A minibinder against a Reelin domain-containing protein

Our starting design was a 91-residue minibinder that laid the face of a beta sheet, with its neighbouring loops, against a Reelin domain-containing protein from Neoptera, possibly a single domain of it. Every structure here, and every judgement of whether binding rose, fell or held, was computed rather than measured.

Target sequence: MSQMHSIAVLMMVLMAVSAFPDGGPVDACVKPKPNQPYHGQTKPQPASTNPYAIRASTDRYRPGTQVTVRVEGASNFQGFFIQARDAQTNEWIGSFSKTANTKAHGECSAVTHSDPRDKKLATLVWNAPNNKQGSVYFTGTVLKDYGTYWVDVVSQVARK

Starting design: QEEPEYRVTIILGEDGLLIIISEADHSSEPQAMYAPLKKDEEENLITVEIDGKEYIFKLDKKLKKKLKKLVRKLMKKKGIKKFEIILSQNN

This is the structural model for those sequences.
């Protein structure tokens, strides 16, 4: 019994870290789910210790707007899962451009790393929808490694 | 001391104040409150409208502290007791 719990928890921890070795699954967009793996033995780091920033070039959008989103910090990181949301409705909005180093999930306006190697900087491009205007923010998880991550990291608005 | 049950993130944007409420255990979708914002650059003021009420702040070095204080009051009104507040703005 304890071995089964340890194996299941270890696999959930490995799945959490490994869920983003080369990109997060689409299911990461929708949570919580009743049948999602429990992460009880792995906790996110305290927000006060977060060494990372998500920096957006602007928070305003209209058709044709592209926002540069940078993930950076004092430490290298191995992964991230970042989603764009409209500030007024809190709904998923727009899409990220696909690159060689990222995997875009257009169905939930998200982007993730495509490989687990150490990174000092990730530069992402978000594209506004063709038919809306408003304010956008970016939020997600940044992983230093498989056991060390910060959730609910929210974008900083660039200064003019 | 005790770990908070909620994380409350404040974003001071160009057109609005965004307040994001997340459960610390990541158990549900975050909630968001959006408050329209007007800037008066000549008087160095911002006005934030929450629930039909206007709150006026000076754009000075104390702005972040005053915003946190307002948000703390709002969270208590919503019955949220154990929370930490993070301001996601470089100013």
């Amino acid at each position: 019994m304890s071995q089964m719990h340890s194996i299941a928890v270890l696999m959930m921890v490995l799945m959490a870290v490994s869920a983003f070795p080369d990109g997060g699954p689409v299911d990461a967009c929708v949570k919580p789910k009743p049948n999602q793996p429990y992460h009880g033995q792995t906790k996110p780091q305290p927000a006060s210790t977060n060494p990372y920033a998500i920096r957006a070039s602007t928070d305003r959008y209209r058709p044709g707007t592209q926002v540069t989103v940078r993930v950076e910090g004092a430490s290298n990181f191995q992964g991230f899962f970042i989603q764009a949301r409209d500030a007024q409705t809190n709904e998923w909005i727009g899409s990220f451009s696909k690159t060689a180093n990222t995997k875009a999930h257009g169905e939930c306006s998200a982007v993730t790393h495509s490989d687990p190697r150490d990174k000092k900087l990730a530069t992402l491009v978000w594209n506004a929808p063709n038919n809306k205007q408003g304010s956008v923010y970016f939020t997600g998880t940044v992983l230093k490694d498989y056991g060390t991550y910060w959730v609910d990291v929210v974008s900083q608005v660039a200064r003019k | 001391q005790e770990e908070p049950e909620y994380r409350v993130t404040i974003i001071l944007g160009e057109d609005g104040l965004l307040i994001i409420i997340s459960e610390a255990d990541h158990s549900s979708e975050p909630q968001a409150m959006y408050a329209p914002l007007k800037k008066d650059e000549e008087e160095n003021l911002i006005t934030v409208e929450i629930d039909g009420k206007e709150y006026i702040f000076k754009l000075d070095k104390k702005l972040k502290k005053k915003l946190k204080k307002l948000v703390r009051k709002l969270m208590k009104k919503k019955g949220i007791k154990k929370f930490e507040i993070i301001l996601s703005q470089n100013n």

At the centre, the binder's Thr9, Ile11, Leu18 and Ile20 covered a largely nonpolar patch formed by the target's Ala87, Tyr137 and Val154. Salt bridges lay around it: binder Arg7 to target Asp152, binder Glu14 and Asp15 to target Arg60, and binder Glu29 to target Arg85. Each candidate was made by replacing residues in the best binder so far, which we will call the baseline.

1. We begin with p.Gly13Ser, which was predicted to bind worse than the starting design. This loop glycine had only grazed target Asp59, and with serine the binder could not be placed reliably. So faint a contact did not explain the loss.

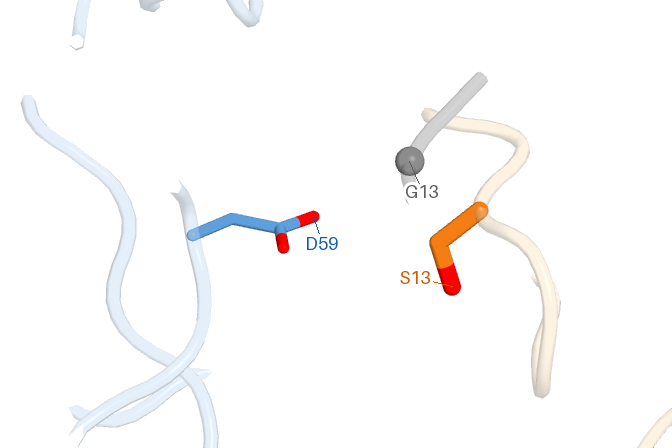
Close-up of p.Gly13Ser near target Asp59, with the old side chain in gray, the new one in orange and target residues in blue. Throughout, dashed lines are the polar contacts of just the one model drawn; only those that persist from model to model count as bonds in the text.

2. The replacement p.Asp15Gln scored about level with the baseline and was not kept. The loop aspartate's salt bridge to target Arg60 gave way to packing against that arginine and a hydrogen bond to target Ser135. The binder shifted, losing its Glu14 salt bridge and some packing on target Asp152, so gains and losses may have cancelled.

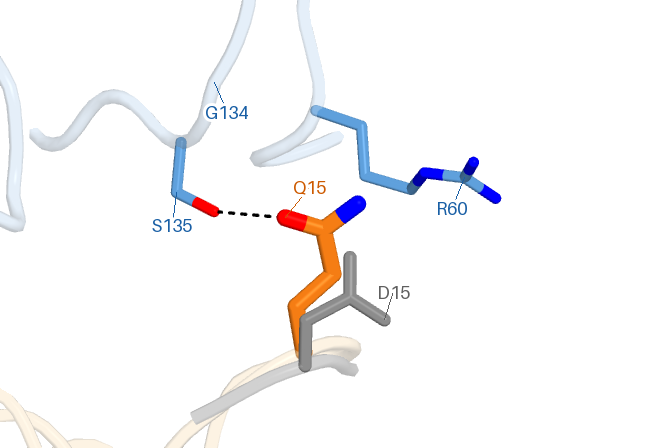
The replacement p.Asp15Gln by target Arg60 and Ser135, with the old binder laid onto the new pose.

3. With p.Glu29Tyr, the candidate was a far poorer predicted binder. The loop glutamate had paired with target Arg85, and tyrosine left no dependable pose. Lost charge may have mattered, or this loop may have had no room for a rigid ring.

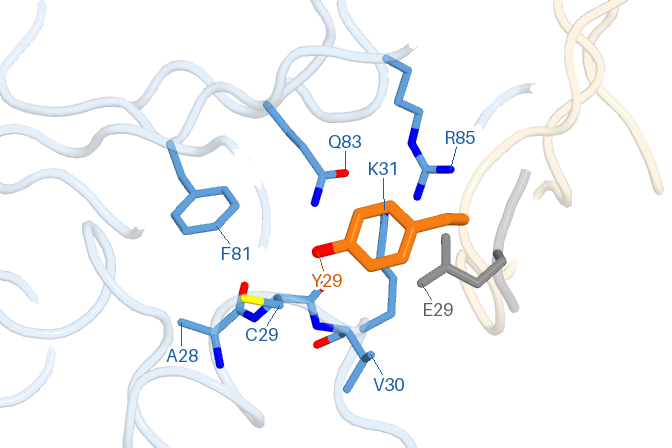
The site of p.Glu29Tyr, with target Lys31, Phe81, Gln83 and Arg85.

4. Next, p.Tyr34Pro was predicted to destabilize the complex severely. The tyrosine, on the binder's third strand, had rested against target Ala87 and Gln88, and no convincing arrangement emerged with proline. Proline lacks both the aromatic ring and a backbone amide hydrogen, so it may have disturbed the strand as well as the contact.

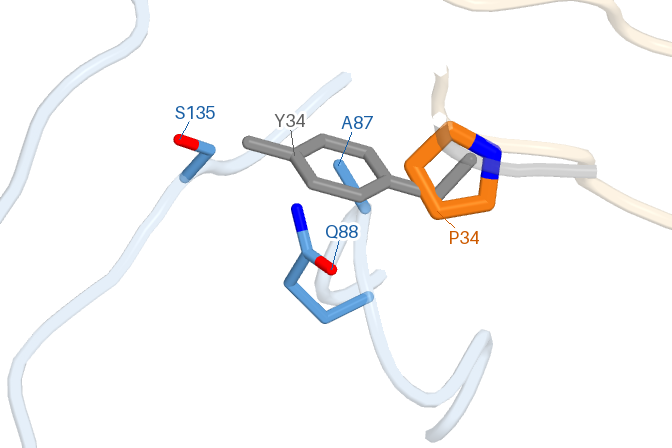
The site of p.Tyr34Pro, with target Ala87, Gln88 and Ser135.

5. The pair p.Leu18Asp and p.Ser88Gln scored far below the baseline. Binder Leu18 had covered target Ala87 and Tyr137, while binder Ser88 had hydrogen-bonded to the backbone of target Val154 and Ser155. The new pose was uncertain. Burying a carboxylate against a nonpolar patch was a plausible cost, though neither replacement was tested alone.

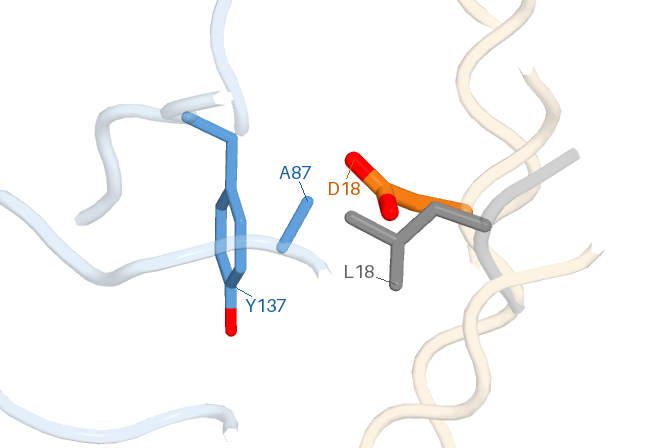
The replacement p.Leu18Asp by target Ala87 and Tyr137, with the candidate laid onto the earlier design's pose.

6. Together, p.Arg7Tyr and p.Tyr34Gln were expected to reduce affinity sharply. The first removed the charge that had paired with target Asp152, and the second removed the ring lying on target Ala87 and Gln88. No trustworthy pose remained, and either loss could have been responsible.

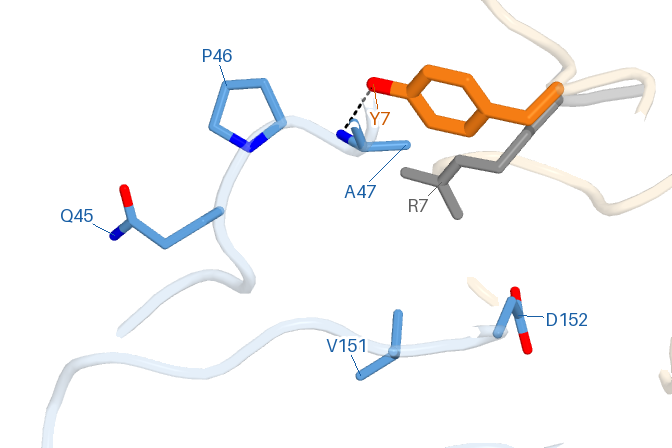
The site of p.Arg7Tyr, with target Ala47, Val151 and Asp152.

7. A candidate carrying p.Asp15Val and p.Asn91Asp was predicted to bind worse. Valine could offer neither aspartate's salt bridge to target Arg60 nor the hydrogen bond glutamine had made, while the binder's terminal Asn91 had merely brushed target Arg159. With two changes and no settled pose, the cause stayed open.

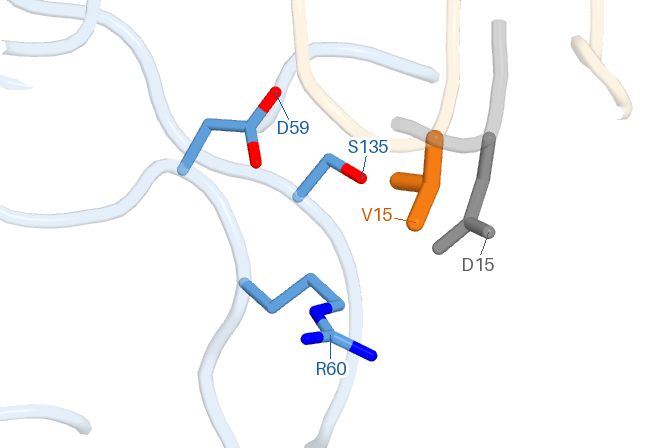
The site of p.Asp15Val, with target Asp59, Arg60 and Ser135.

8. The replacement p.Ser88Ile scored far above the starting design and became the baseline. On the binder's seventh strand, serine's hydrogen bonds to the target backbone were exchanged for packing against target Val154 and Gln156. Isoleucine suits a strand and probably extended the nonpolar centre. The binder also moved: its His26 gained a hydrogen bond to target Asp152 and its Asn90 reached target Val157, while its Glu14 lost a hydrogen bond to target Asp59 and packing on target Arg60.

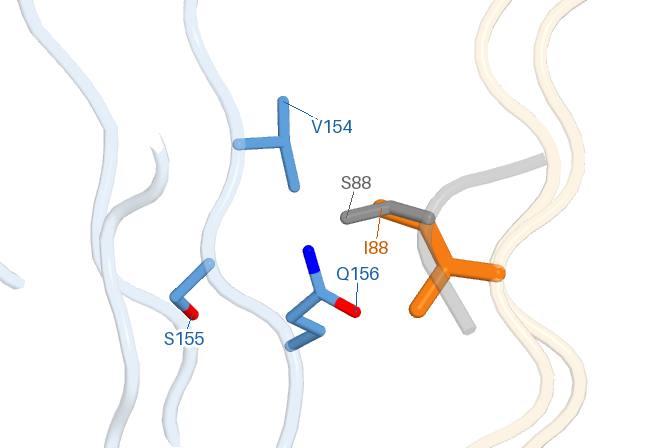
The site of p.Ser88Ile, with target Val154, Ser155 and Gln156.

9. With p.His26Gly, predicted binding was essentially unchanged, and histidine stayed. It had leaned on target Val151 and hydrogen-bonded to target Asp152, whereas glycine hardly reached either. Those loop contacts apparently contributed little overall.

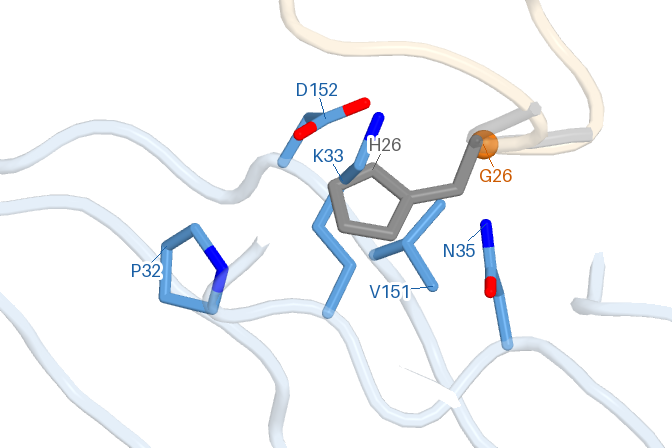
The site of p.His26Gly, with target Pro32, Val151 and Asp152.

10. Then p.Ala32Pro gave a far poorer predicted binder. Like alanine, proline lay against target Asn90; elsewhere, binder Ile11 came away from target Tyr137 and binder Asn90 met target Gln156. These modest changes hardly accounted for the drop, which may have reflected proline disrupting the third strand's backbone.

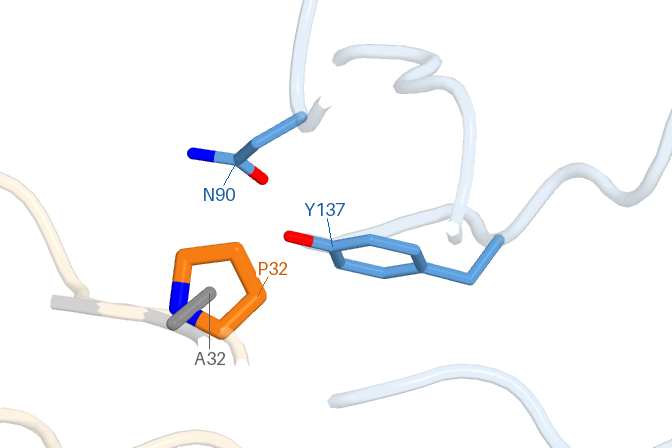
The site of p.Ala32Pro, with target Asn90 and Tyr137.

11. Combining p.Arg7Gly with p.Tyr34Phe was predicted to destabilize the complex greatly. Arginine had touched target Ala47, hydrogen-bonded to the backbone of target Val151 and paired with target Asp152; glycine kept none of this. Phenylalanine still met target Gln88, but lost tyrosine's hydrogen bond to it and the contact with target Ala87. The arginine looked the larger loss, although this pair alone could not show that.

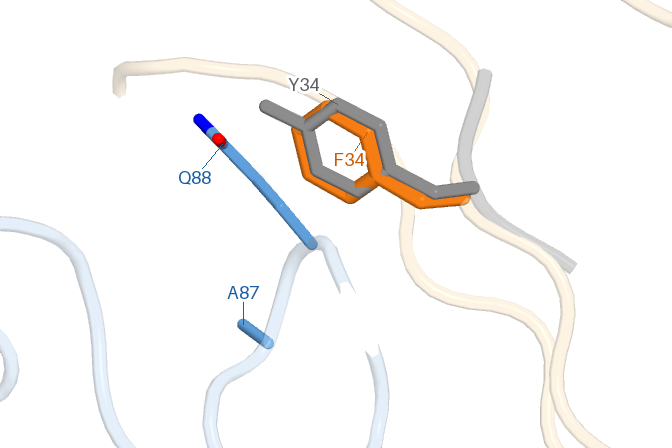
The site of p.Tyr34Phe, with target Ala87 and Gln88.

12. The candidate with p.His26Ser scored below the baseline. Serine gave up histidine's contacts with target Val151 and Asp152 and settled against target Pro34. Since glycine had been tolerated here, the lost contacts alone did not explain the result.

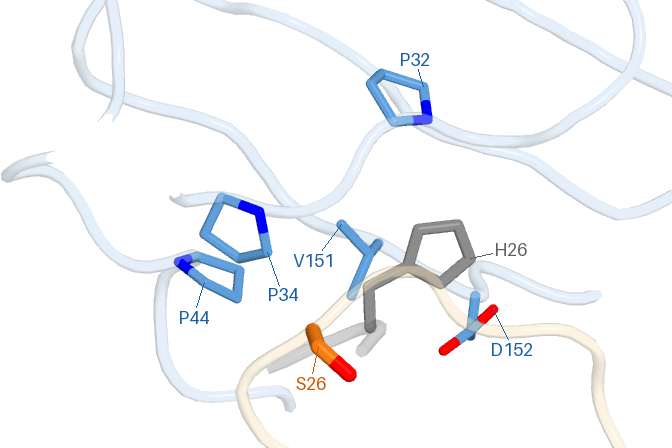
The site of p.His26Ser, with target Pro34, Val151 and Asp152.

13. The replacement p.Gly16Phe was expected to enhance affinity, and it was carried forward. Glycine, on the second strand, had made no lasting contact, whereas phenylalanine lay on target Ala87 and Ser135, probably widening the buried patch beside binder Leu18. Binder Arg7 also regained packing on target Asp152, and binder Pro30 a backbone hydrogen bond to target Asn90.

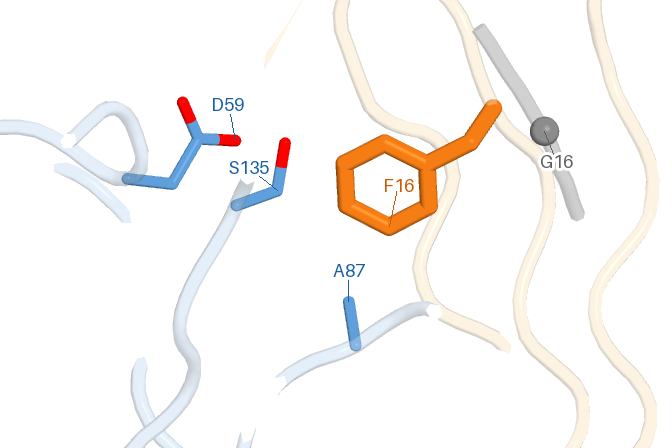
The site of p.Gly16Phe, with target Asp59, Ala87 and Ser135.

14. Together, p.Gly13Ser and p.Ile20Leu made a better predicted binder, and both entered the baseline. Serine hydrogen-bonded to target Asp59, where glycine had no stable contact, and leucine kept isoleucine's partners, target Tyr137 and Val154. Binder Ser27 and Ser28 took over from His26 in hydrogen-bonding to target Asp152, while binder Arg7 left target Ala47 and binder Ile11 left target Tyr137. Serine alone had scored below the starting design, so the gain may have come from leucine, from the combination, or from serine's altered surroundings.

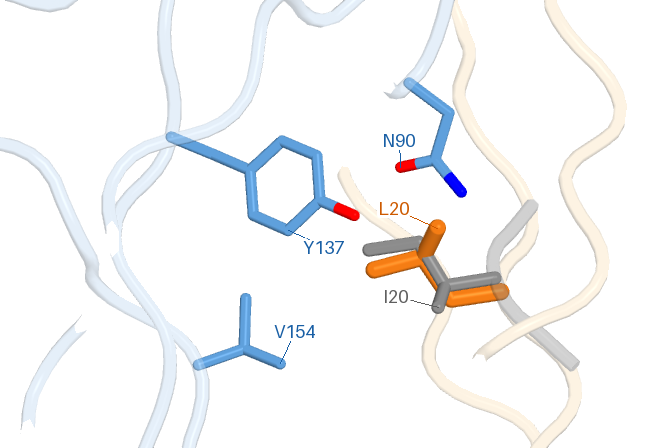
The site of p.Ile20Leu, with target Asn90, Tyr137 and Val154.

15. Predicted affinity held steady with p.Glu29Met, which was not adopted. By now the glutamate had no persistent target contact, so there was no salt bridge to lose. Methionine's flexible chain rested against target Arg85 without evident benefit.

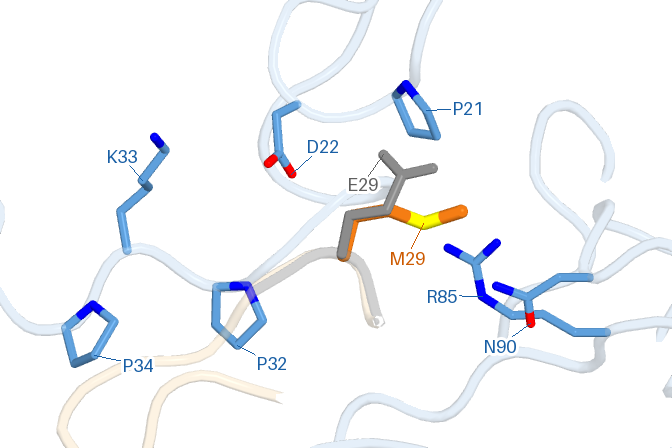
The site of p.Glu29Met, with target Pro34, Arg85 and Asn90.

16. With p.Pro30Glu and p.Tyr34Pro, the candidate was predicted to bind worse. Binder Pro30 had made a backbone hydrogen bond to target Asn90; glutamate instead brought a negative charge near target Asp152. Binder Pro34 kept target Gln88 but lost target Ala87, and binder Ser27 and Ser28 lost their hydrogen bonds. Charge repulsion and a disturbed strand could both have contributed.

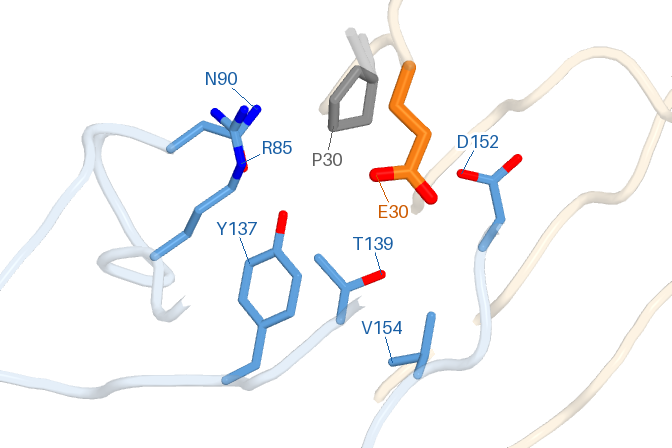
The site of p.Pro30Glu, with target Arg85, Asn90 and Asp152.

17. On its own, p.Tyr34Phe scored about the same as the baseline, which kept tyrosine. Both rings lay against target Ala87 and Gln88, so the hydroxyl seemed dispensable. That pointed to the missing arginine as the main problem in candidate 11, although the baseline had changed since then.

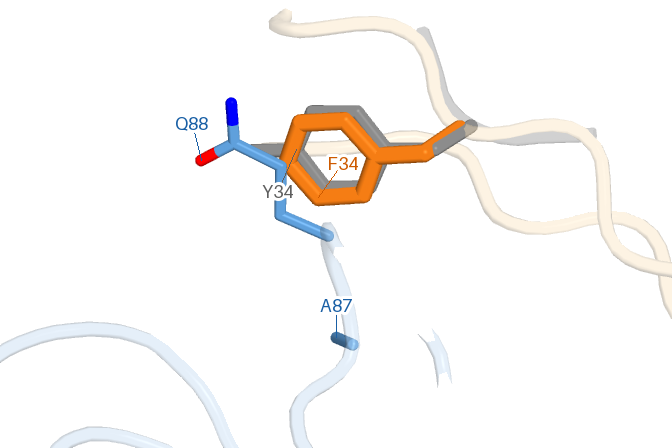
The site of p.Tyr34Phe, with target Ala87 and Gln88.

18. The replacement p.Arg7Asp was expected to reduce affinity greatly. Arginine's salt bridge to target Asp152 vanished, and aspartate scarcely reached target Ala47. The binder shifted, its His26 returning to target Asp152 as its Ser27 and Ser28 let go. As in candidates 6 and 11, removing this arginine came with a large drop, suggesting that the charge pair anchored this edge.

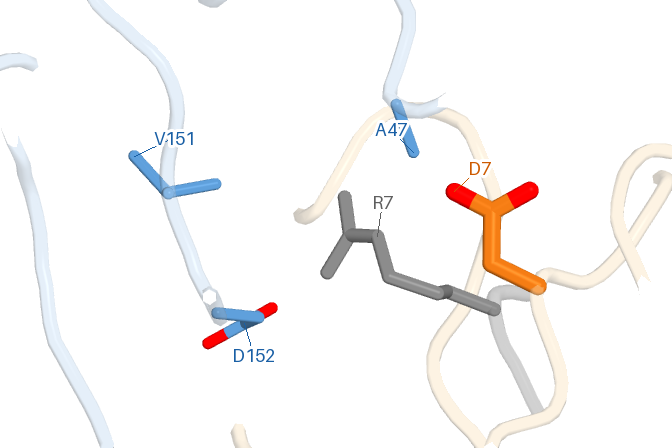
The site of p.Arg7Asp, with target Ala47, Val151 and Asp152.

The best design overall was candidate 14, carrying p.Gly13Ser, p.Gly16Phe, p.Ile20Leu and p.Ser88Ile. It was predicted to bind far better than the starting design, and its interface was modelled with confidence.

Final design: QEEPEYRVTIILSEDFLLILISEADHSSEPQAMYAPLKKDEEENLITVEIDGKEYIFKLDKKLKKKLKKLVRKLMKKKGIKKFEIILIQNN

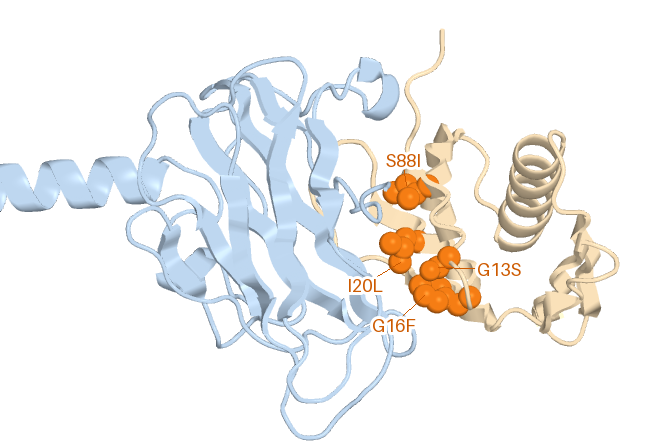
The whole final complex, with the target pale blue, the binder pale orange and the side chains that differ from the start as orange spheres.

So what did this target want? The predictions favored a sheet presenting nonpolar side chains to target Ala87, Tyr137 and Val154, with binder Thr9, Ile11, Leu18 and Leu20 in the middle and Ile88 and Phe16 extending the cover. At the edges, they favored arginine at binder position 7, facing target Asp152, and an aromatic ring at binder position 34, against target Ala87 and Gln88. Polar loop residues served target Asp59, Arg60 and Asp152, and binder positions 15, 26 and 29 each tolerated one alternative without gaining from it. The predictions argued against proline in the third strand, tyrosine at binder position 29 and any loss of binder Arg7. Less certainly, since the evidence came from paired replacements, they also argued against a negative charge on the nonpolar patch or beside target Asp152.